User: The target is a DUF488 family protein from Methanobacterium.

Target sequence: MSYLMIKIKHVAQIPEKEDGFRILVDRPWPPQLSADSIKIDCWYKDLAPTKDLDIWFSKNRQKENEFKEKYHQELKNKKKLIDQIKFLERVKKTLTLIYISDEEINTIHYLKDFLDAKSRIIRKAPGRVHGS

Starting nanobody, numbered sequentially: QVQLVESGGGLVQAGGSLRLSCAASGLTFSDYAMGWFRQAPGKEREFVAAIFDDGDTLYADSVKGRFTISRDNSKNTQYLQMNSLKPEDTAVYYCAARTFFIFLRPEGYDYWGQGTQVTVSS

The predicted pose of the binder on its target:
């Protein structure tokens, strides 16, 4: 059985063959990207939080759980985008989400959480099934 | 039906300029990222530049600083301004379109034009 894998890397980390398909998700300010220098296969910036949500979070930095829920709600409204990245995952088997700013590391993990929840049934440990 | 039609190609001396246009019909242009690829004889089709629906851009290293991609959503048209042209820029240039994000490989684009020839003489 093939397993689907979503990895996370900072843009400065060394690209590896095992990264599979490399996707830039960050919305850099301002974007001055060179395709060759960052070794990405595509730039999927519209999966990043909206500008309005980023502004809200800049004023509400301690509200991480609320940010995560608002971000996941934005992603629910982007079904076509999500369907396309899920298709890429099935075809490529491994996707690596690339981020640029260290301030965005939690955000990229929240994106991974959302995508993982759409992909598979999480199997409970046998003891937990009996103990619930 | 979706159509992408390139224009503006031709013969130009090294150091010269050309402006390519790609007019789109049969799609909601503002929903699409637009791109340019090129193919020289005996080579694979390669990424040149792309522009998101909101105007953000990405360039190949070989053209960065010399080429400028832009779009006019009111005219359903994207443009590639090519300055400081070199013989190495000689290729057929293709307009391409896809929704939502930019691919750096040709396989990621849904729609293609028929191409326009650019020839840069030394």
């Amino acid at each position: 059985m093939s397993y689907l894998m979503i990895k996370i890397k900072h843009v400065a980390q060394i690209p590896e063959k095992e990264d599979g398909f490399r996707i830039l998700v960050d919305r850099p300010w301002p974007p001055q990207l060179s395709a060759d220098s960052i070794k990405i296969d595509c730039w999927y910036k519209d999966l990043a939080p909206t500008k309005d949500l980023d502004i809200w979070f800049s004023k509400n930095r301690q509200k991480e759980n609320e940010f995560k829920e608002k971000y996941h709600q934005e992603l629910k409204n982007k079904k076509k985008l999500i369907d396309q990245i899920k298709f890429l995952e099935r075809v490529k088997k491994t996707l690596t989400l690339i981020y640029i700013s260290d301030e965005e590391i939690n955000t990229i993990h929240y994106l991974k959480d959302f995508l993982d929840a759409k992909s598979r049934i999480i199997r409970k440990a046998p003891g937990r099934v009996h103990g619930s | 039906q979706v159509q992408l039609v390139e224009s503006g190609g031709g013969l130009v001396q090294a150091g010269g300029s050309l402006r390519l246009s790609c007019a789109a019909s049969g799609l909601t242009f503002s929903d699409y990222a637009m791109g340019w690829f090129r193919q020289a004889p005996g080579k694979e089709r390669e990424f040149v530049a792309a522009i998101f629906d909101d105007g953000d851009t990405l360039y190949a290293d070989s053209v960065k600083g010399r080429f400028t991609i832009s779009r006019d959503n009111s005219k359903n048209t994207q443009y590639l301004q090519m300055n400081s042209l070199k013989p190495e820029d000689t290729a057929v240039y293709y307009c391409a379109a896809r929704t939502f994000f930019i691919f750096l490989r040709p396989e990621g684009y849904d729609y293609w034009g028929q191409g326009t020839q650019v020839t840069v003489s030394s």

Reply: Every structure and outcome here comes from computational prediction, and none rests on a binding measurement.

User: Would the nanobody with F100H and I102T in CDR3 be a stronger or a weaker candidate?

Reply: Weaker, the prediction suggests. In the starting design, F100 rests against target K80, L81 and Q84, while I102 hydrogen-bonds backbone to backbone with target W43. The variant cannot be placed reliably, so its contacts are unknown. Both substitutions reduce hydrophobic surface, which may matter. The starting design remains the template, meaning the best design so far.

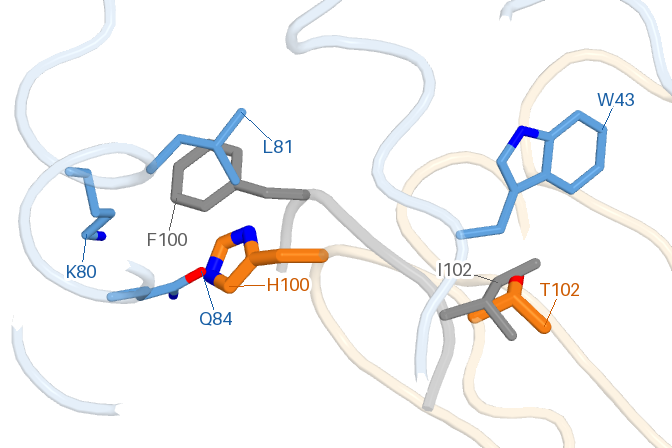
F100H and I102T near target W43, K80, L81 and Q84, with old side chains gray, new ones orange and target residues blue. Throughout, dashed lines are the polar contacts of just the one model drawn; the discussion ignores those that don't recur across predictions.

User: After F52Y in CDR2, does binding go down?

Reply: No, predicted binding goes up. Like phenylalanine, tyrosine lies against target W43 and K45, but it also hydrogen-bonds to their backbone, plausibly through its hydroxyl. Binder I102 now leans on W43 too. These gains apparently outweigh the hydrogen bonds that binder Y59 and K64 lose to target A35 and Q32. F52Y enters the template.

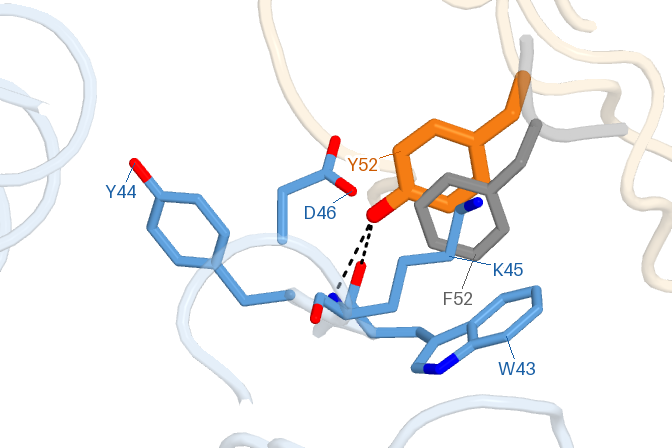
F52Y beside target W43, Y44, K45 and D46.

User: Is D54Q with I102K an upgrade over the template?

Reply: No, it's a large predicted downgrade, with no dependable binding position. D54Q removes the CDR2 charge that pairs with target K45, and I102K puts a charge where isoleucine touches the ring of target W43. Either could be responsible.

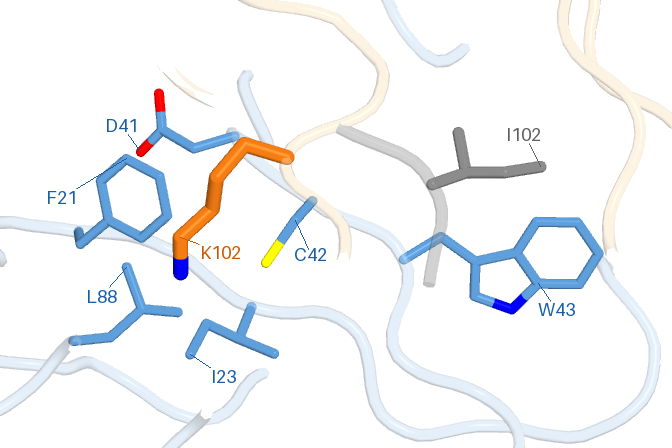
I102K, with the variant overlaid on the earlier design's pose, near target F21, D41, C42 and W43.

User: With F100Y and F101G, would the nanobody lose grip?

Reply: No, its modelled grip tightens greatly. Y100 keeps the contacts with target K80, L81 and Q84. F101 lies against target C42, Y44 and L88, whereas glycine only grazes W43 and Y44. Meanwhile, binder F103 reaches Y44 and binder T99 hydrogen-bonds to Q84. Removing a bulky ring may let the loop settle, though neither substitution is isolated. Both join the template.

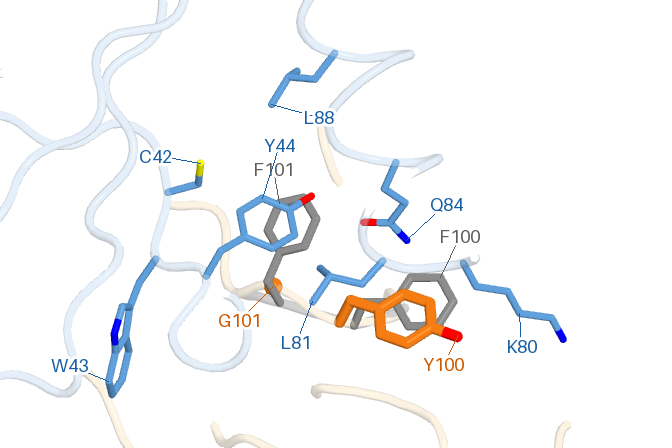
F100Y and F101G among target C42, Y44, K80, L81, Q84 and L88.

User: What are T57S, G101R and R105Y together likely to do to binding?

Reply: Likely diminish it sharply, and no trustworthy arrangement emerges. In the template, T57 in CDR2 and G101 only skim target W43, while R105 in CDR3 forms a salt bridge with target D41. Tyrosine cannot supply that charge, and arginine at 101 might crowd the loop, but the cause is unresolved.

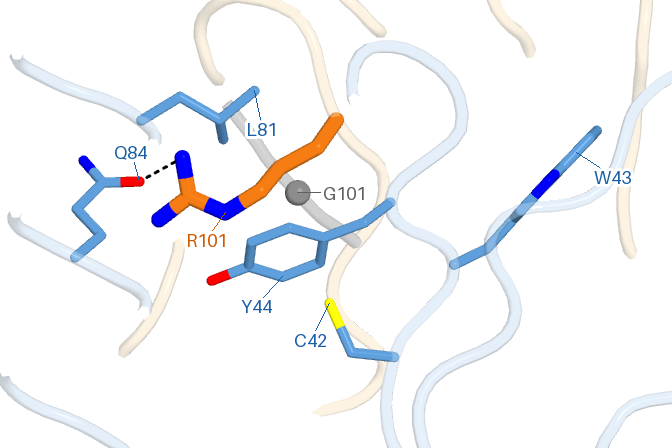
G101R near target C42, W43, Y44, L81 and Q84.

User: Tell me plainly whether T57V with L104V helps or harms binding.

Reply: Neither, really, as predicted. V57 is as marginal to target W43 as threonine. In CDR3, V104 trades contact with target I40 for A35 and keeps the backbone hydrogen bond to target D41, so a smaller hydrophobic residue seems adequate. The template is unchanged.

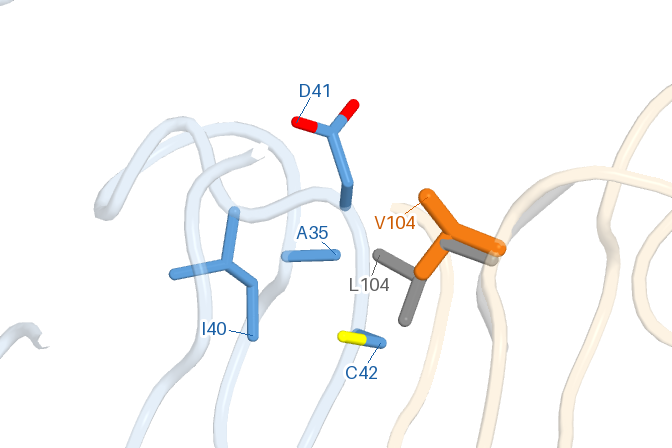
L104V beside target A35, I40, D41 and C42.

User: Would Y100F with G101E make a stronger or a weaker candidate?

Reply: Weaker, by the prediction. F100 retains target K80 and L81 but loses Q84. Unlike glycine, E101 reaches target D46 and L81 and hydrogen-bonds to the backbone of target K45. However, that brings its negative charge close to D46, and repulsion could outweigh the added contact.

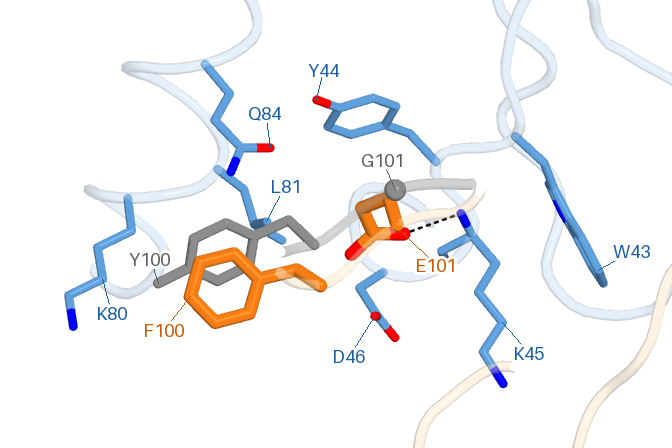
Y100F and G101E near target Y44, K45, D46, K80, L81 and Q84.

User: Does binding drop after T57L?

Reply: No, predicted binding stays about level. Leucine, like threonine, hardly reaches target W43, so its extra hydrophobic surface seems to go unused. The template keeps T57.

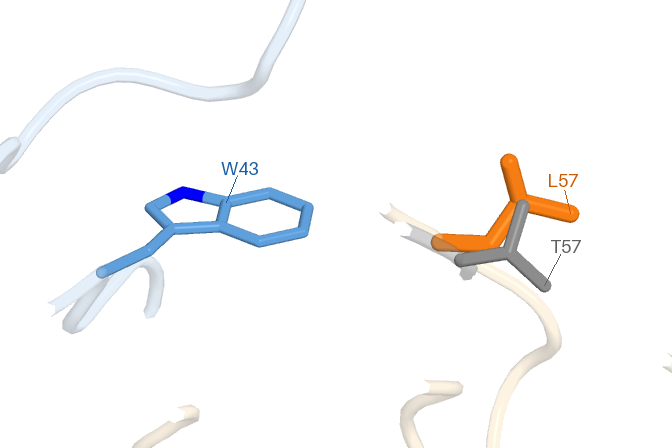
T57L near target W43.

User: Are T99H, L104H and R105K, all in CDR3, an upgrade?

Reply: No, a major downgrade in the model. H99 keeps a backbone hydrogen bond to target Q84 but loses threonine's additional bond. H104 preserves the backbone pairing with target D41, yet touches A35 in place of I40. K105 has no stable partner, so the D41 salt bridge disappears. A polar ring may suit leucine's site poorly, but the effects can't be separated.

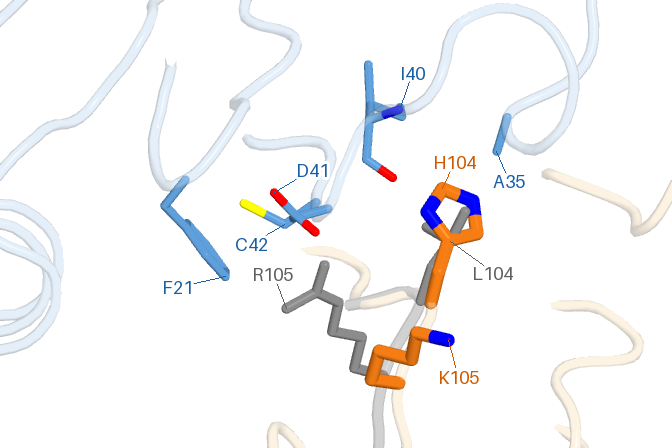
L104H and R105K near target F21, A35, I40, D41 and C42.

User: Would L58V in CDR2 loosen the grip?

Reply: No, the computed grip is about the same. Valine keeps target W43 and exchanges A35 for W29, while framework D61 gains a hydrogen bond to the A35 backbone. It looks like an even trade of hydrophobic contacts, and the template keeps L58.

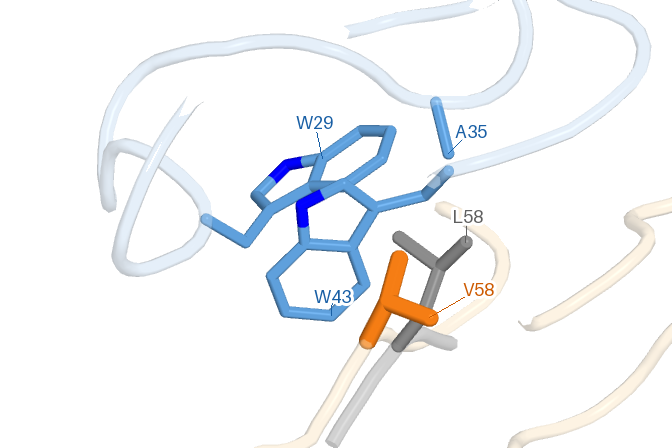
L58V among target W29, A35 and W43.

User: What should I expect from Y100R with F103L?

Reply: Expect much poorer binding. R100 touches only target L81, giving up K80 and Q84. In the same loop, L103 holds target F21 and C42 but loses Y44. Both substitutions remove an aromatic ring, which suggests that this surface favors broad, flat side chains.

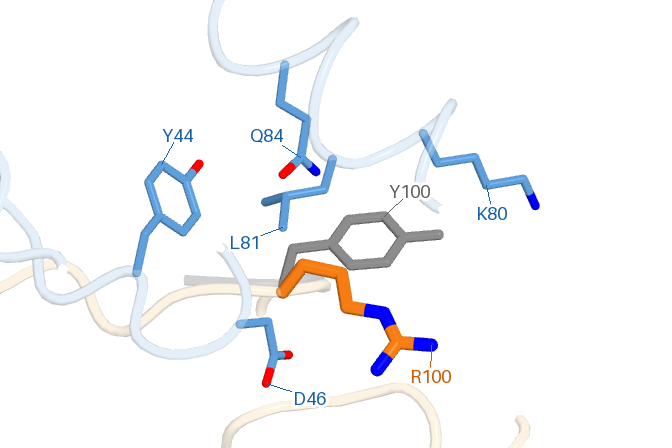
Y100R near target Y44, D46, K80, L81 and Q84.

User: Does Y52I help or harm?

Reply: It harms predicted binding badly. Isoleucine still touches target K45, but loses contact with W43 and the hydrogen bonds to both backbones. New contacts elsewhere, including a salt bridge from binder D54 to target R27, don't compensate. Since phenylalanine also reaches W43, the ring probably matters in its own right.

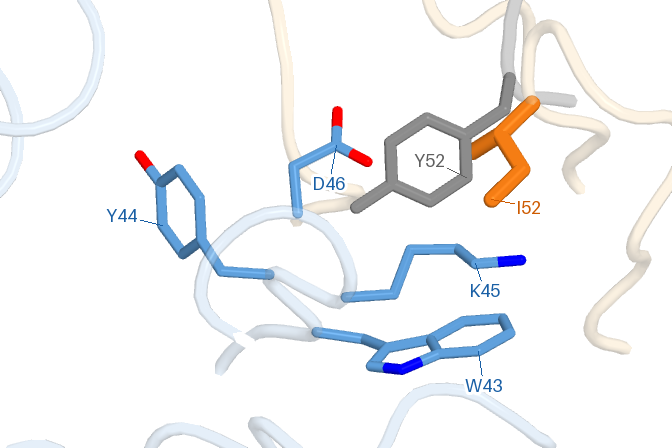
Y52I beside target W43, Y44, K45 and D46.

User: Is the R105N variant stronger or weaker?

Reply: Neither; it seems equivalent in the prediction. Asparagine only brushes target F21 and D41, and arginine's salt bridge with D41 is gone. That bridge apparently contributes little, so its loss is an unlikely explanation for the earlier setbacks. The template keeps R105.

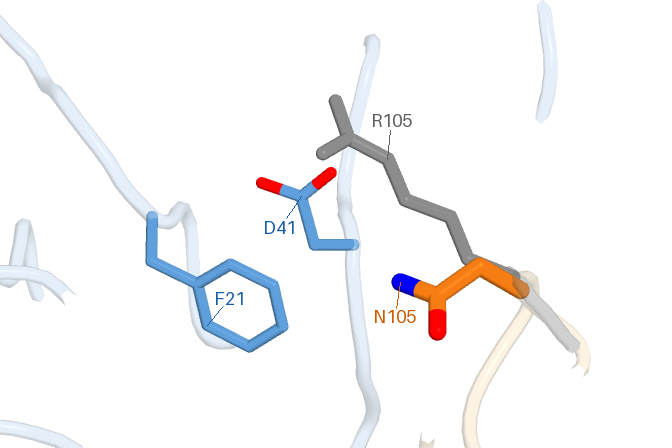
R105N near target F21 and D41.

User: With Y100V, G101M and F103L, does binding fall?

Reply: Yes, predicted binding falls steeply. V100 keeps tyrosine's partners and adds target Y44, while M101 fills in against target C42, Y44 and L88, much as F101 does in the starting design. But L103 loses target F21 and Y44, and binder T99 loses a hydrogen bond to Q84. Bulk at 101 may compete with residue 103 for this patch, though the other substitutions could also account for the fall.

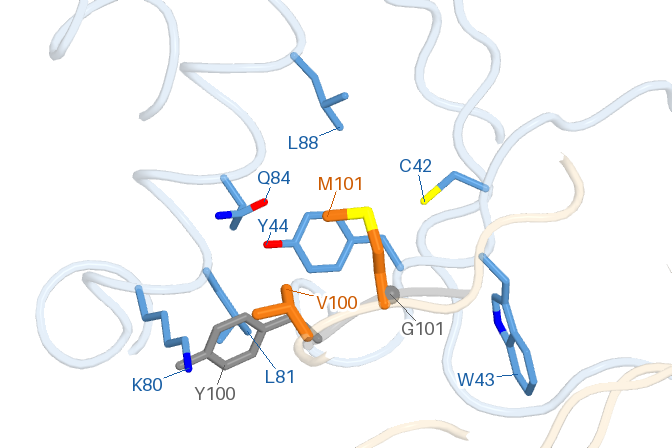
Y100V and G101M among target C42, Y44, K80, L81, Q84 and L88.

User: Is T99I with R105K an upgrade?

Reply: No, it's a sideways move in the model. I99 gives up the hydrogen bonds to target Q84, K105 loses the bridge to target D41, and binder D56 gains contact with target W43. Those polar links seem dispensable, which points to a histidine as the problem in the T99H, L104H and R105K step. The template stands.

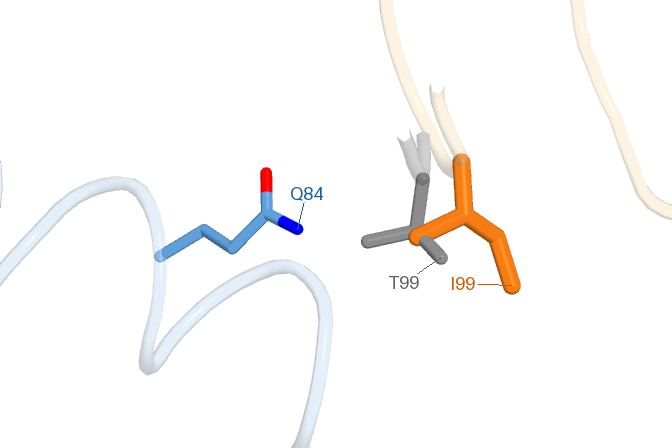
T99I beside target Q84.

User: Would Y52F, D56Y and T57L in CDR2 cost the nanobody its grip?

Reply: No, its predicted grip tightens. F52 loses the hydrogen bonds but stays against target W43 and K45. Y56 gives up aspartate's salt bridge with K45 and spreads across target R27, P28, P31, W43 and K45, where prolines and tryptophan suit an aromatic ring. L57 now touches target Q32 and pairs its backbone with P31 and L33. Binder R105 loses its bridge to target D41.

T57L alone is neutral and Y52F undoes an earlier gain, so D56Y is the likeliest driver, though it is never tested alone. All three enter the template.

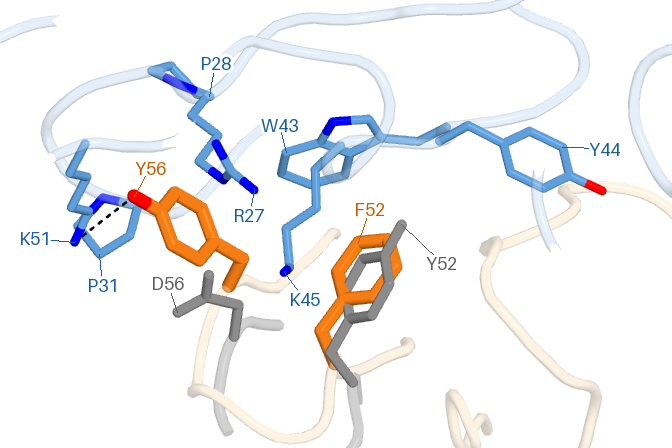
D56Y and Y52F near target R27, P28, P31, W43 and K45.

User: What are Y56E, L58K and R98K likely to do?

Reply: Likely weaken binding severely, and the complex can't be modelled with any certainty. Charges replace both the Y56 ring and L58, which lies along target L33, S34, A35 and W43, a plausibly poor match for that largely nonpolar surface. In CDR3, lysine may also fail to reproduce the hydrogen bonds from R98 to target Y44 and Q84.

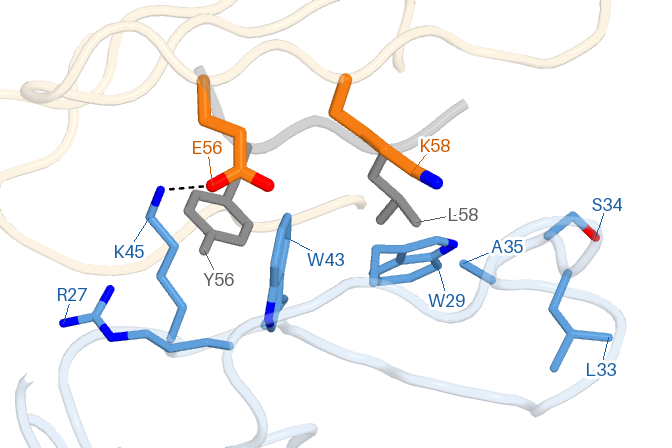
Y56E and L58K near target R27, W29, L33, A35, W43 and K45.

User: Plainly, do Y56D, L57A and L58V help or harm?

Reply: They harm predicted binding greatly. D56 restores the salt bridge with target K45 but abandons R27, P28 and P31. A57 loses the backbone pairing with target P31 and L33, and V58 keeps A35 and gains W29 while losing L33, S34 and W43. The salt bridge seems a poor substitute for that broad CDR2 contact.

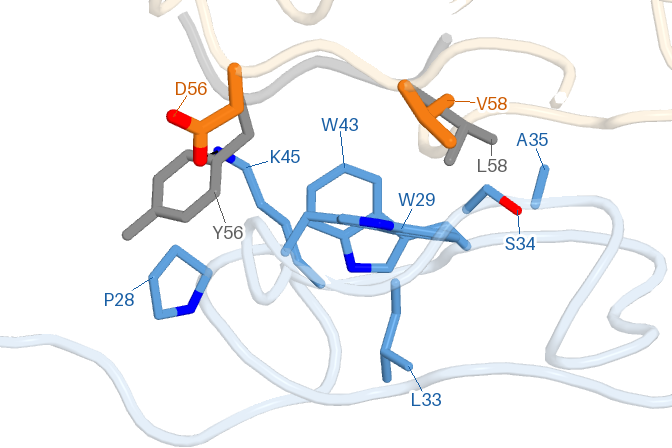
Y56D and L58V near target P28, W29, L33, A35, W43 and K45.

User: Which design comes out best, and what does this target want?

Reply: The best carries D56Y, T57L, F100Y and F101G, with position 52 back to phenylalanine. Its modelled interface is confident, and it is predicted to bind far better than the start.

Final sequence: QVQLVESGGGLVQAGGSLRLSCAASGLTFSDYAMGWFRQAPGKEREFVAAIFDDGYLLYADSVKGRFTISRDNSKNTQYLQMNSLKPEDTAVYYCAARTYGIFLRPEGYDYWGQGTQVTVSS

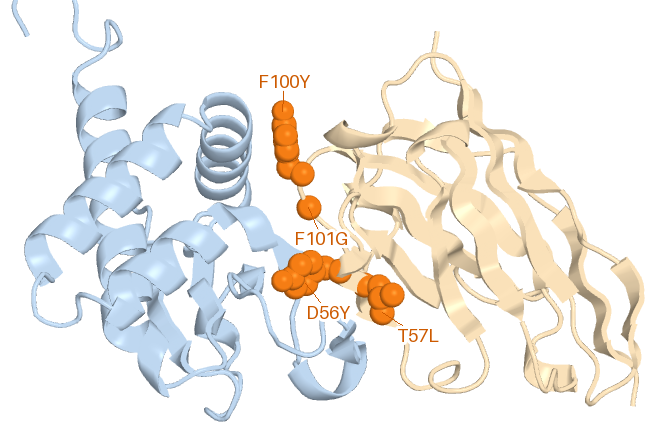
The final complex, with the target pale blue, the binder pale orange and side chains that differ from the start as orange spheres.

In CDR2, the predictions favor an aromatic residue at 52 against target W43 and K45, and tyrosine at 56 reaching target P28 and P31. Alongside that tyrosine, L57 pairs its backbone with the target and hydrophobic L58 covers target L33 to A35.

In CDR3, they favor tyrosine at 100 against target K80, L81 and Q84, glycine at 101, and phenylalanine at 103 against target F21, C42 and Y44. Hydrophobic residues at 102 and 104 accompany backbone pairing with target W43 and D41. Position 105 is tolerant, and 99 accepts isoleucine.

The predictions argue against removing the ring at 52 and, less certainly because the substitutions come in groups, against losing the rings at 56, 100 or 103, adding bulk at 101, or putting charges at 56, 58 or 102. Overall, they favor well-placed rings and backbone pairing over salt bridges.